Side-chain replacements in a minibinder against a Catellatospora immunity protein

The target was immunity protein 7 of a polymorphic toxin system from Catellatospora, or possibly one domain of it: MEEWITTAERLLTEPYAAAVTHRTDGIAEPGLHVAYLMTSQDFYDEDDHEAAESVLREYEAACGGLIAALTERWGPSERIDLGEILDSSMRGHEPTPLTAYLCNVAGGAAPLWRRGDRHVSVVVAWEDRELPVVLTLAVGRH

The starting design was a minibinder of 64 residues: MTEYEREFLFAFSVPDALRRPAARYLIRKRQYFRAGDLAGFEAYRARYRARLQRRYPGIPIVLR

A model of the two together, with the target as the first chain:
């Protein structure tokens, strides 16, 4: 837990990358930092759906614990409705790098903390069934 | 997404269940093009098409 909070505080001050860089432990791009805090196995086969449900519950519990820890330090989060972000984009309102990332990897809603000129979110990410479930920490403008 | 991209998707009968998935796809496509990462985009398109085919069987999926 302390490692994850230290990561969040580091990314709040780390300069943004000039270009998109994909690493095993995250993404760096203009206006966005993403750290992968936990990464699961792949769920390549349809026979893996019970394993995937178990991993999702584990990762959601870890995400809840991190949300509670950040709330203790920074106060309550705001809520972003990711469905509303998608609806707004269909009307021509371009999302920020942070909200675009969240919409790609998560559904429903996400917490948001404003920390100076940056915002922090944490979500359980599952971009695609062929890819691992990931607990992600994302920092950028909102 | 551009007005053309929006009209193209809806003019070819995007079901209501696919409207948000379509918006998600176009947001990601723009990100790949801004980054100049066309190989990454091609891999993403293939994965996303497969995901939509699994979740919405019987709906023909055409991603550009």
């Amino acid at each position: 837990m302390e490692e994850w909070i230290t990561t969040a505080e580091r990314l709040l001050t780390e300069p943004y990358a000039a270009a998109v860089t994909h690493r095993t432990d995250g993404i760096a791009e203009p206006g966005l930092h993403v750290a992968y805090l936990m990464t699961s196995q792949d769920f390549y086969d349809e026979d893996d759906h019970e394993a995937a449900e178990s991993v999702l519950r584990e990762y959601e519990a870890a995400c809840g614990g991190l949300i509670a820890a950040l709330t203790e330090r920074w106060g309550p989060s705001e809520r972003i409705d990711l469905g509303e972000i998608l609806d707004s984009s269909m009307r021509g309102h371009e999302p920020t790098p942070l909200t675009a990332y969240l919409c790609n990897v998560a559904g429903g809603a996400a917490p948001l903390w404003r920390r100076g000129d940056r915002h922090v979110s944490v979500v359980v990410a599952w971009e695609d069934r062929e890819l691992p479930v990931v607990l992600t920490l994302a920092v950028g403008r909102h | 997404m551009t007005e053309y991209e929006r009209e193209f998707l809806f003019a070819f009968s995007v079901p209501d269940a696919l409207r948000r998935p379509a918006a998600r796809y176009l947001i990601r496509k723009r990100q790949y093009f801004r980054a100049g990462d066309l190989a990454g985009f091609e891999a993403y398109r293939a994965r996303y098409r497969a995901r939509l085919q699994r979740r919405y069987p019987g709906i023909p999926i055409v991603l550009r």

The site combined a largely nonpolar patch, formed by target L86, M90, P95 and A100, with polar and acidic residues such as D87, E94, N104 and D128. The binder laid its second helix across the patch, while its third helix reached the target loop from E127 to R129. All structures and binding effects here were model predictions, and experiments might show otherwise. Each step made replacements in the best binder so far, called the template.

The first step was R28Q+R54W. Binder R28 had rested against target N104, while R54 formed a salt bridge with target D128 and lay against the like-charged R129. The pair was expected to hurt binding, and the starting design remained the template. The variant could not be placed reliably on the target. Losing the salt bridge may have outweighed any relief from charge repulsion.

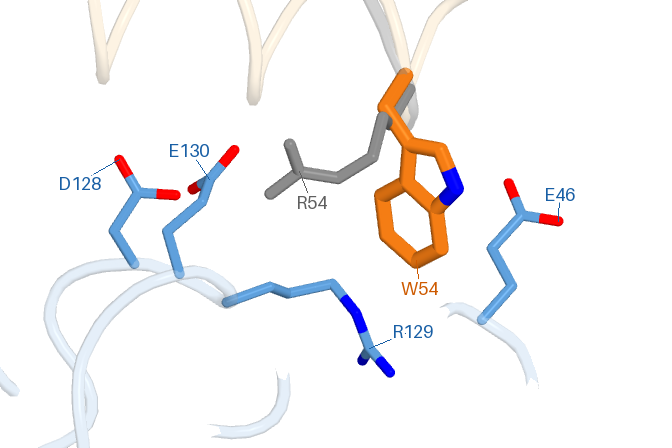
R54W, overlaid on the earlier pose, with the old side chain gray, the new one orange and target E46, D128, R129 and E130 blue. The close-ups each come from a single predicted structure, whose polar contacts are dashed; the discussion ignores those that don't recur across predictions.

E5Q+F12M+I61V changed two positions in the first helix and one in a loop, none in steady contact with the target. This combination was expected to help and became the template. The new residues made no steady contacts either, although binder Y4 now lay against target S89. The first helix may have settled differently, but the contacts offered no direct explanation.

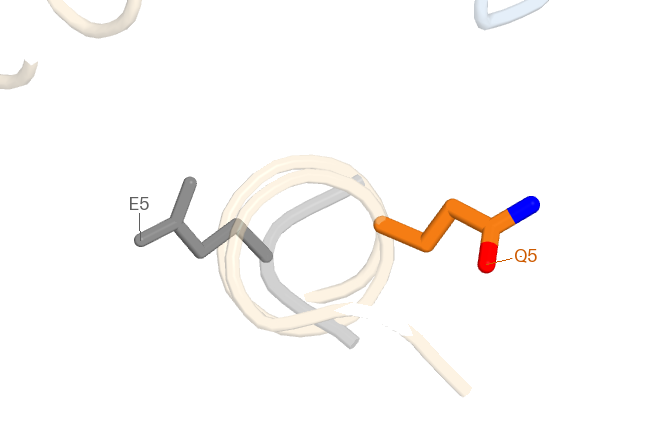
E5Q, with the old binder overlaid on the new pose and no target residue close enough to draw.

In R20K+A43E, the original arginine had touched target G83 and L86 and paired with D87, whereas the third-helix alanine had no steady partner. The step was expected to hurt badly, and no dependable binding pose emerged. Lysine keeps the charge with less reach, and glutamate adds negative charge against an acidic target, but their effects were not separated here.

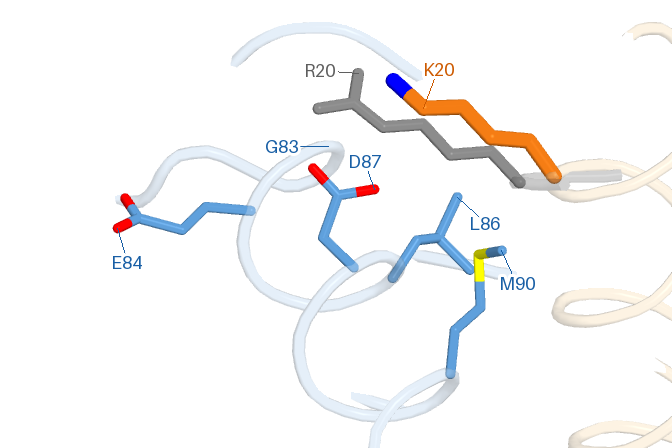
R20K beside target G83, E84, L86, D87 and M90.

Next came R19Y+R51Y. Binder R19 had leaned on target M90, and R51 had hydrogen-bonded to the backbone of target E127 while pairing with D128. The tyrosines were expected to hurt greatly, leaving the binder's position uncertain. Tyrosine cannot form a salt bridge, so a weaker hold on the acidic loop was a plausible cause.

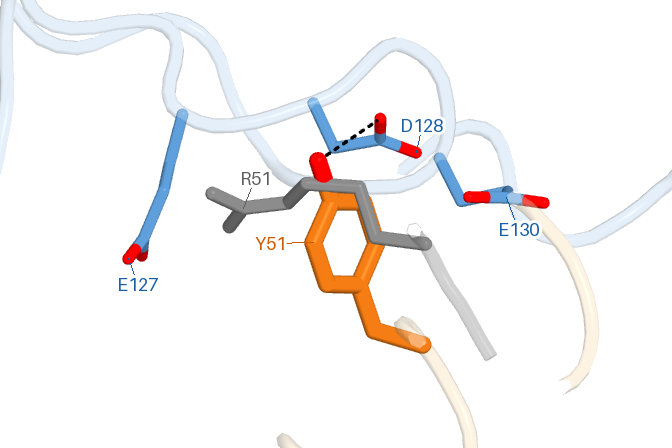
R51Y near target E127, D128 and E130.

I27W+Q31Y+A35W placed aromatic rings along the second helix, where I27 had met target P95 and A100, Q31 had hydrogen-bonded to target N104, and A35 had touched target V20. Together they were expected to hurt severely. No credible complex was obtained, perhaps because so much added bulk on one face kept the helix from seating.

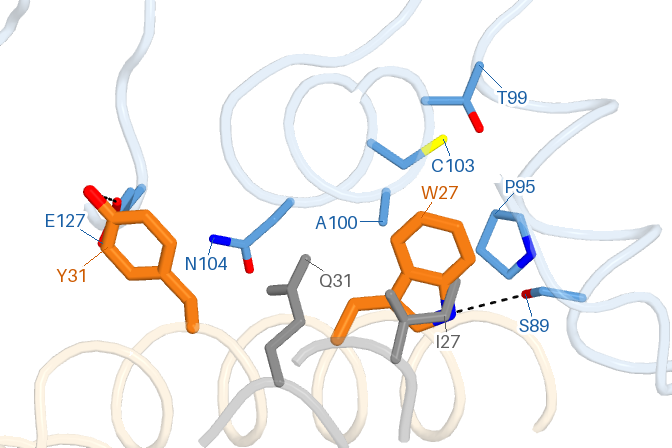
I27W+Q31Y among target S89, P95, T99, A100, C103, N104 and E127.

R19I+I27V altered the binder residues lying against target M90 and against P95 and A100, respectively. This was expected to hurt considerably, and the new contacts could not be established. Valine is one carbon smaller than isoleucine and might have left a gap, although the loss of binder R19 could also have mattered.

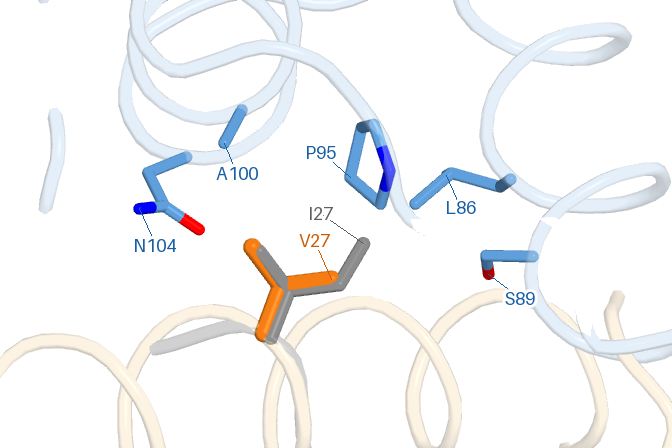
I27V, overlaid on the earlier pose, near target L86, S89, P95, A100 and N104.

The following step was R24N+Q31F+R54Y. Binder R24 had lain along target L86, C103 and N104 and hydrogen-bonded to the C103 backbone; Q31 had bonded to target N104, and R54 had sat near target R129. The set was expected to hurt markedly and gave no trustworthy pose. Asparagine probably fell short of the backbone, and phenylalanine could not reproduce glutamine's hydrogen bond.

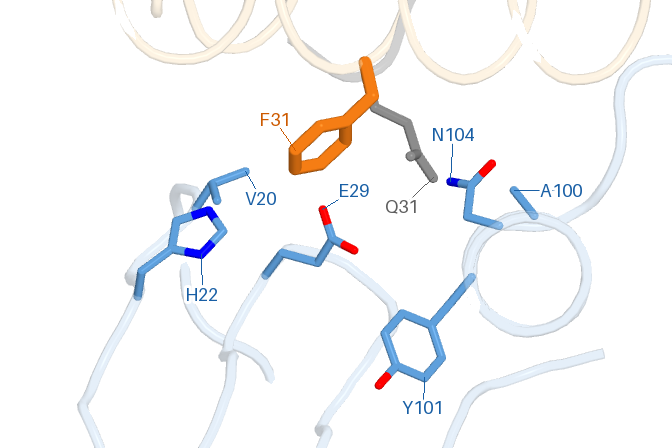
Q31F, overlaid on the earlier pose, near target V20, H22, E29, A100, Y101 and N104.

F8Y+R24Y added a hydroxyl to the ring touching target M90 and replaced the arginine that reached target C103. These replacements were expected to hurt a great deal. With the binding geometry unresolved, either a polar group beside methionine or the loss of arginine's backbone hydrogen bond remained a possible reason.

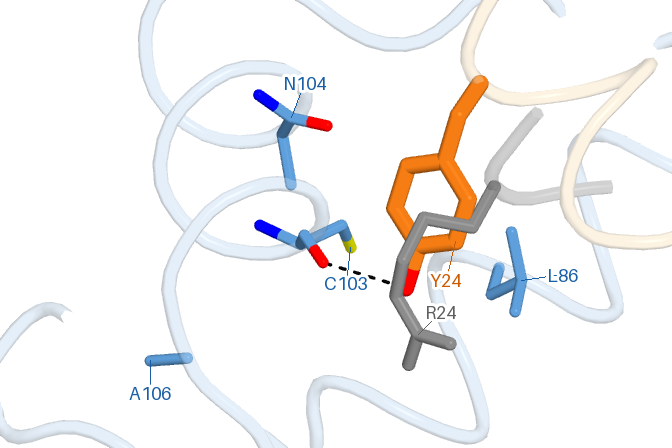
R24Y beside target L86, C103, N104 and A106.

In F8L+R47K, the ring against target M90 became a branched aliphatic group, and the arginine that touched and paired with target D128 became lysine. Although hydrophobicity and charge were preserved, the step was expected to hurt strongly. The binder found no convincing placement, suggesting that shape or reach mattered at one or both positions.

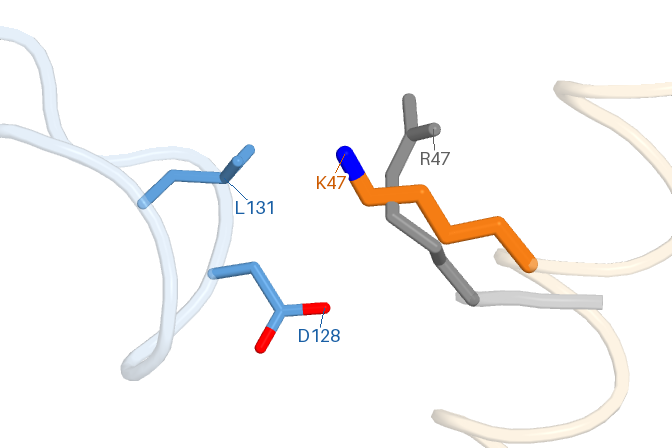
R47K near target D128 and L131.

Y4K+I27V removed the tyrosine that lay on target S89 and hydrogen-bonded to it, and shortened the residue over target P95 and A100. It was expected to hurt substantially, with no reliable pose to inspect. Both variants containing I27V had now fared poorly, which cast suspicion on valine without isolating it.

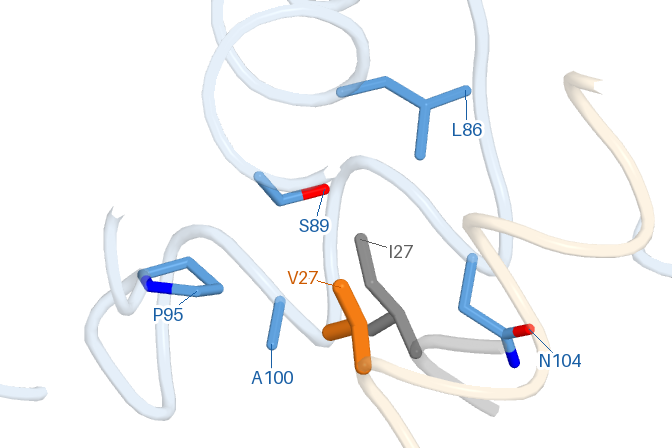
I27V among target L86, S89, P95, A100 and N104.

F8M+R20K revisited the phenylalanine on target M90 and the arginine spanning target G83, L86 and D87. The pair was expected to help and was carried forward. Binder M8 kept the contact with target M90, while K20 retained the D87 salt bridge and touched L86 and M90. Binder Y4 gained target G92, H93 and E94, although binder R19, A23 and R24 each lost some packing. Flexible methionine may have let the first helix sit closer. R20K was evidently tolerable here, so its earlier poor showing may have reflected A43E or the presence of F8.

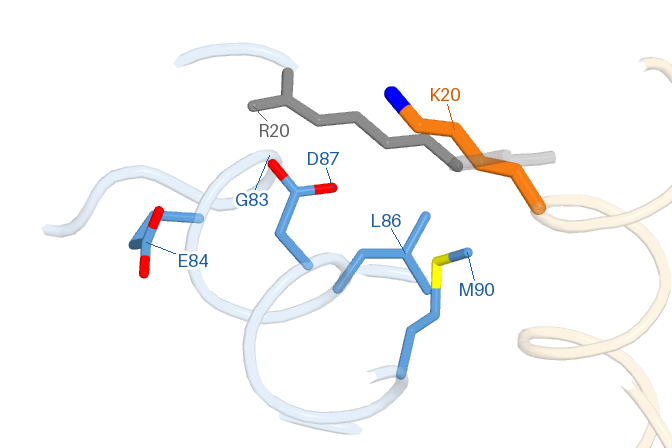
R20K with target G83, E84, L86, D87 and M90.

R28E+R51K reversed the charge of a residue that only grazed target N104 and shortened one that paired with target D128. Relative to the new template, it was expected to hurt sharply. The interface could not be defined. Glutamate might have been repelled by nearby target E29, or lysine might have engaged D128 less well than arginine's broad guanidinium group.

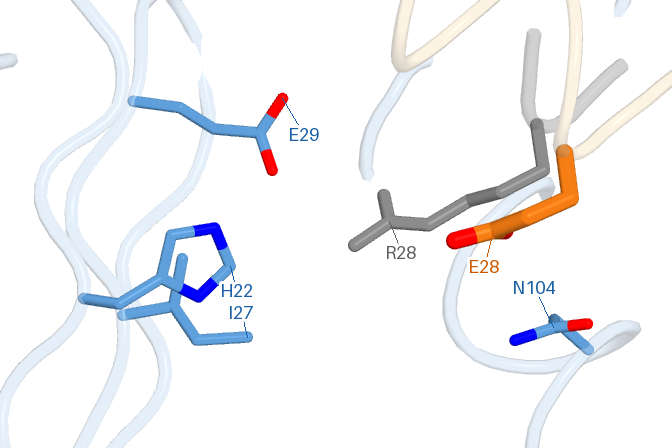
R28E near the target's H22, I27, E29 and N104.

M8Q+R24S exchanged the side chains resting on target M90 and L86, respectively. The change was expected to hurt heavily and yielded no well-defined complex. Glutamine is about as long as methionine but polar, and serine lacks arginine's long aliphatic stem, so both probably covered the nonpolar patch less well.

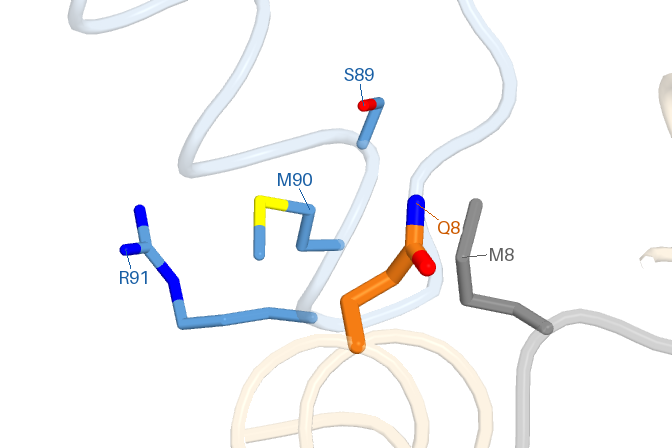
M8Q, overlaid on the earlier pose, beside target S89, M90 and R91.

Before Y4H+R54K, the tyrosine had hydrogen-bonded to the backbone of target S89 and lain across S89, G92, H93 and E94, and the arginine had paired with target E130. Replacing them was expected to hurt greatly, and the pose became uncertain. The smaller, more polar histidine may have fitted that surface poorly, though lysine could have shared the blame.

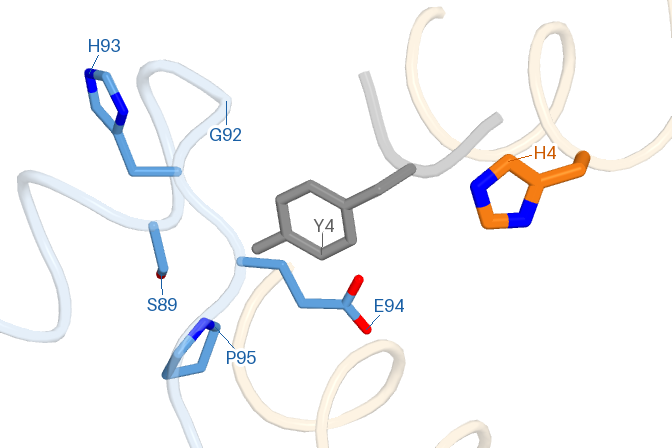
Y4H, overlaid on the earlier pose, against target S89 and G92 to P95.

R19K+R28A replaced two arginines that merely brushed target M90 and N104, respectively. This step was expected to help greatly, and the variant became the template. The new side chains remained just as marginal, but elsewhere binder Q31 gained a hydrogen bond to target E29 and contact with P97. Binder A35 traded packing against target V20 for E29, and binder R55 no longer lay near the like-charged target R129. Removing bulk at position 28 may have let the second helix settle better, although K19 could also have contributed.

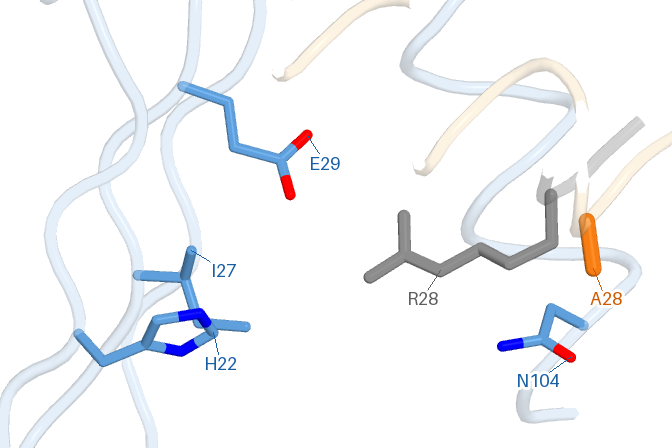
R28A near the target's H22, I27, E29 and N104.

Y4F+M12L removed the hydroxyl from the tyrosine bonded to the backbone of target S89 and changed a methionine that by now touched target M90. The combination was expected to help and was kept. Binder F4 covered the same target residues as tyrosine and added P95, L12 stayed against target M90, and binder M8 gained target S89. The hydrogen bond thus appeared dispensable, with ring packing probably the more important role of position 4.

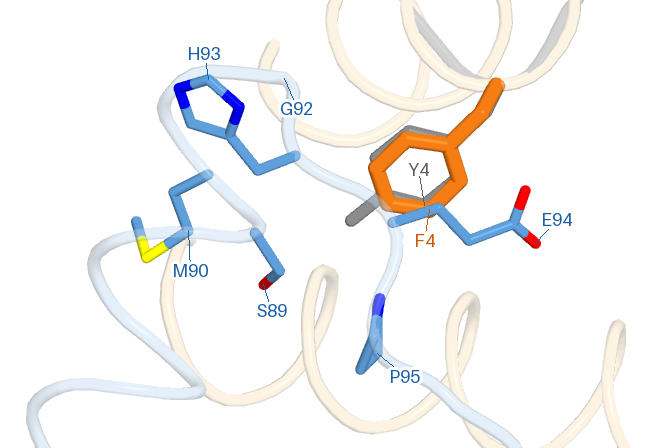
Y4F against target S89, M90 and G92 to P95.

F4H+I27L changed the ring spanning target S89 and G92 to P95, together with the isoleucine touching target S89, P95 and A100. The two were expected to hurt severely, and no dependable arrangement was found. Histidine again accompanied a poor result, while leucine, which branches farther from the backbone than isoleucine, may have fitted differently despite its equal size.

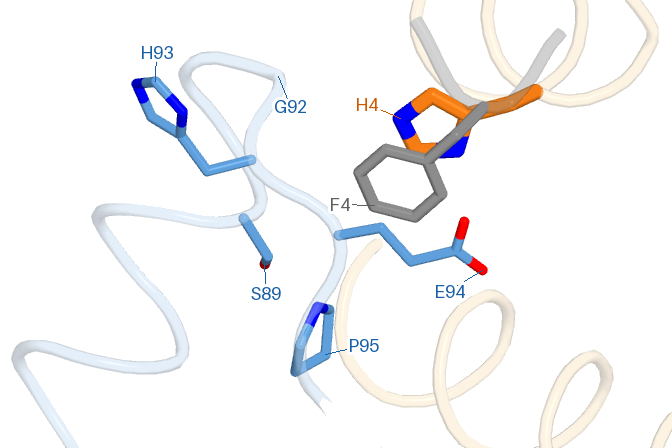
F4H, overlaid on the earlier pose, beside target S89 and G92 to P95.

F4S+M8H replaced the same ring and the methionine lying on target S89 and M90. This was expected to hurt badly, so the template stood. The variant could not be positioned with any certainty, plausibly because the first helix had lost much of its hydrophobic contact surface.

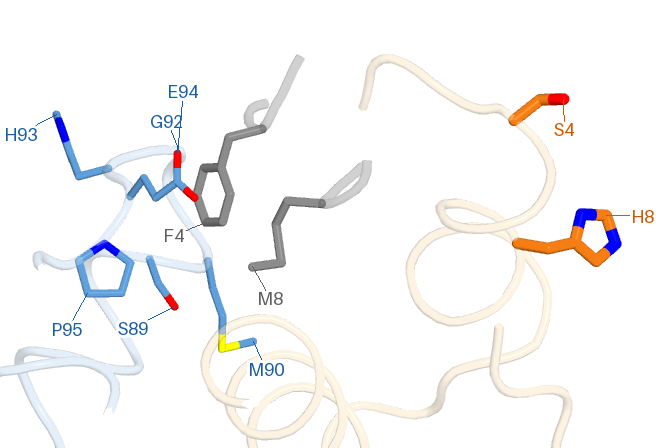
F4S+M8H, overlaid on the earlier pose, near target S89, M90 and G92 to P95.

The best design overall carried Y4F+E5Q+F8M+F12L+R19K+R20K+R28A+I61V. Its interface was modelled with confidence, and it was predicted to bind far better than the starting design. Its sequence was: MTEFQREMLFALSVPDALKKPAARYLIAKRQYFRAGDLAGFEAYRARYRARLQRRYPGIPVVLR

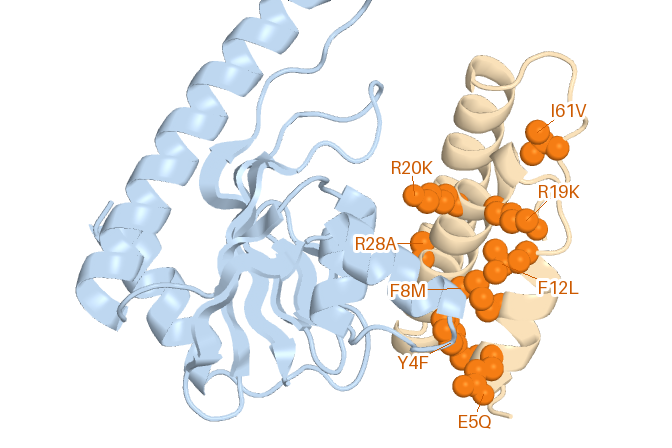
The final complex, with the target pale blue, the binder pale orange and side chains that differ from the start as orange spheres.

Taken together, the predictions favored close nonpolar coverage of target L86, M90, P95 and A100. On the binder's first helix, this meant phenylalanine at position 4 against the target loop from G92 to P95, with methionine at 8 and leucine at 12 against target M90. On the second helix, it meant alanine at 23 and isoleucine at 27, accompanied by small residues at 28 and 35.

Around that core, the favored design used long polar side chains. Binder K20 paired with target D87 and binder R30 with target E94, while binder R24 and Q31 hydrogen-bonded to the target C103 backbone and E29, respectively. Binder R47 and R51 held the acidic target loop at E127 and D128. Binder D37 and Y44 bonded to target H22 and N104, although they, like A23 and R30, were never varied.

The predictions disfavored variants with small or charged residues or histidine at binder position 4, polar residues at 8, substitutes for I27, aromatic bulk along the second helix, glutamate at 28, or replacements of the arginines at 24, 47, 51 and 54. Because every step combined replacements, these preferences applied most securely to the combinations tested.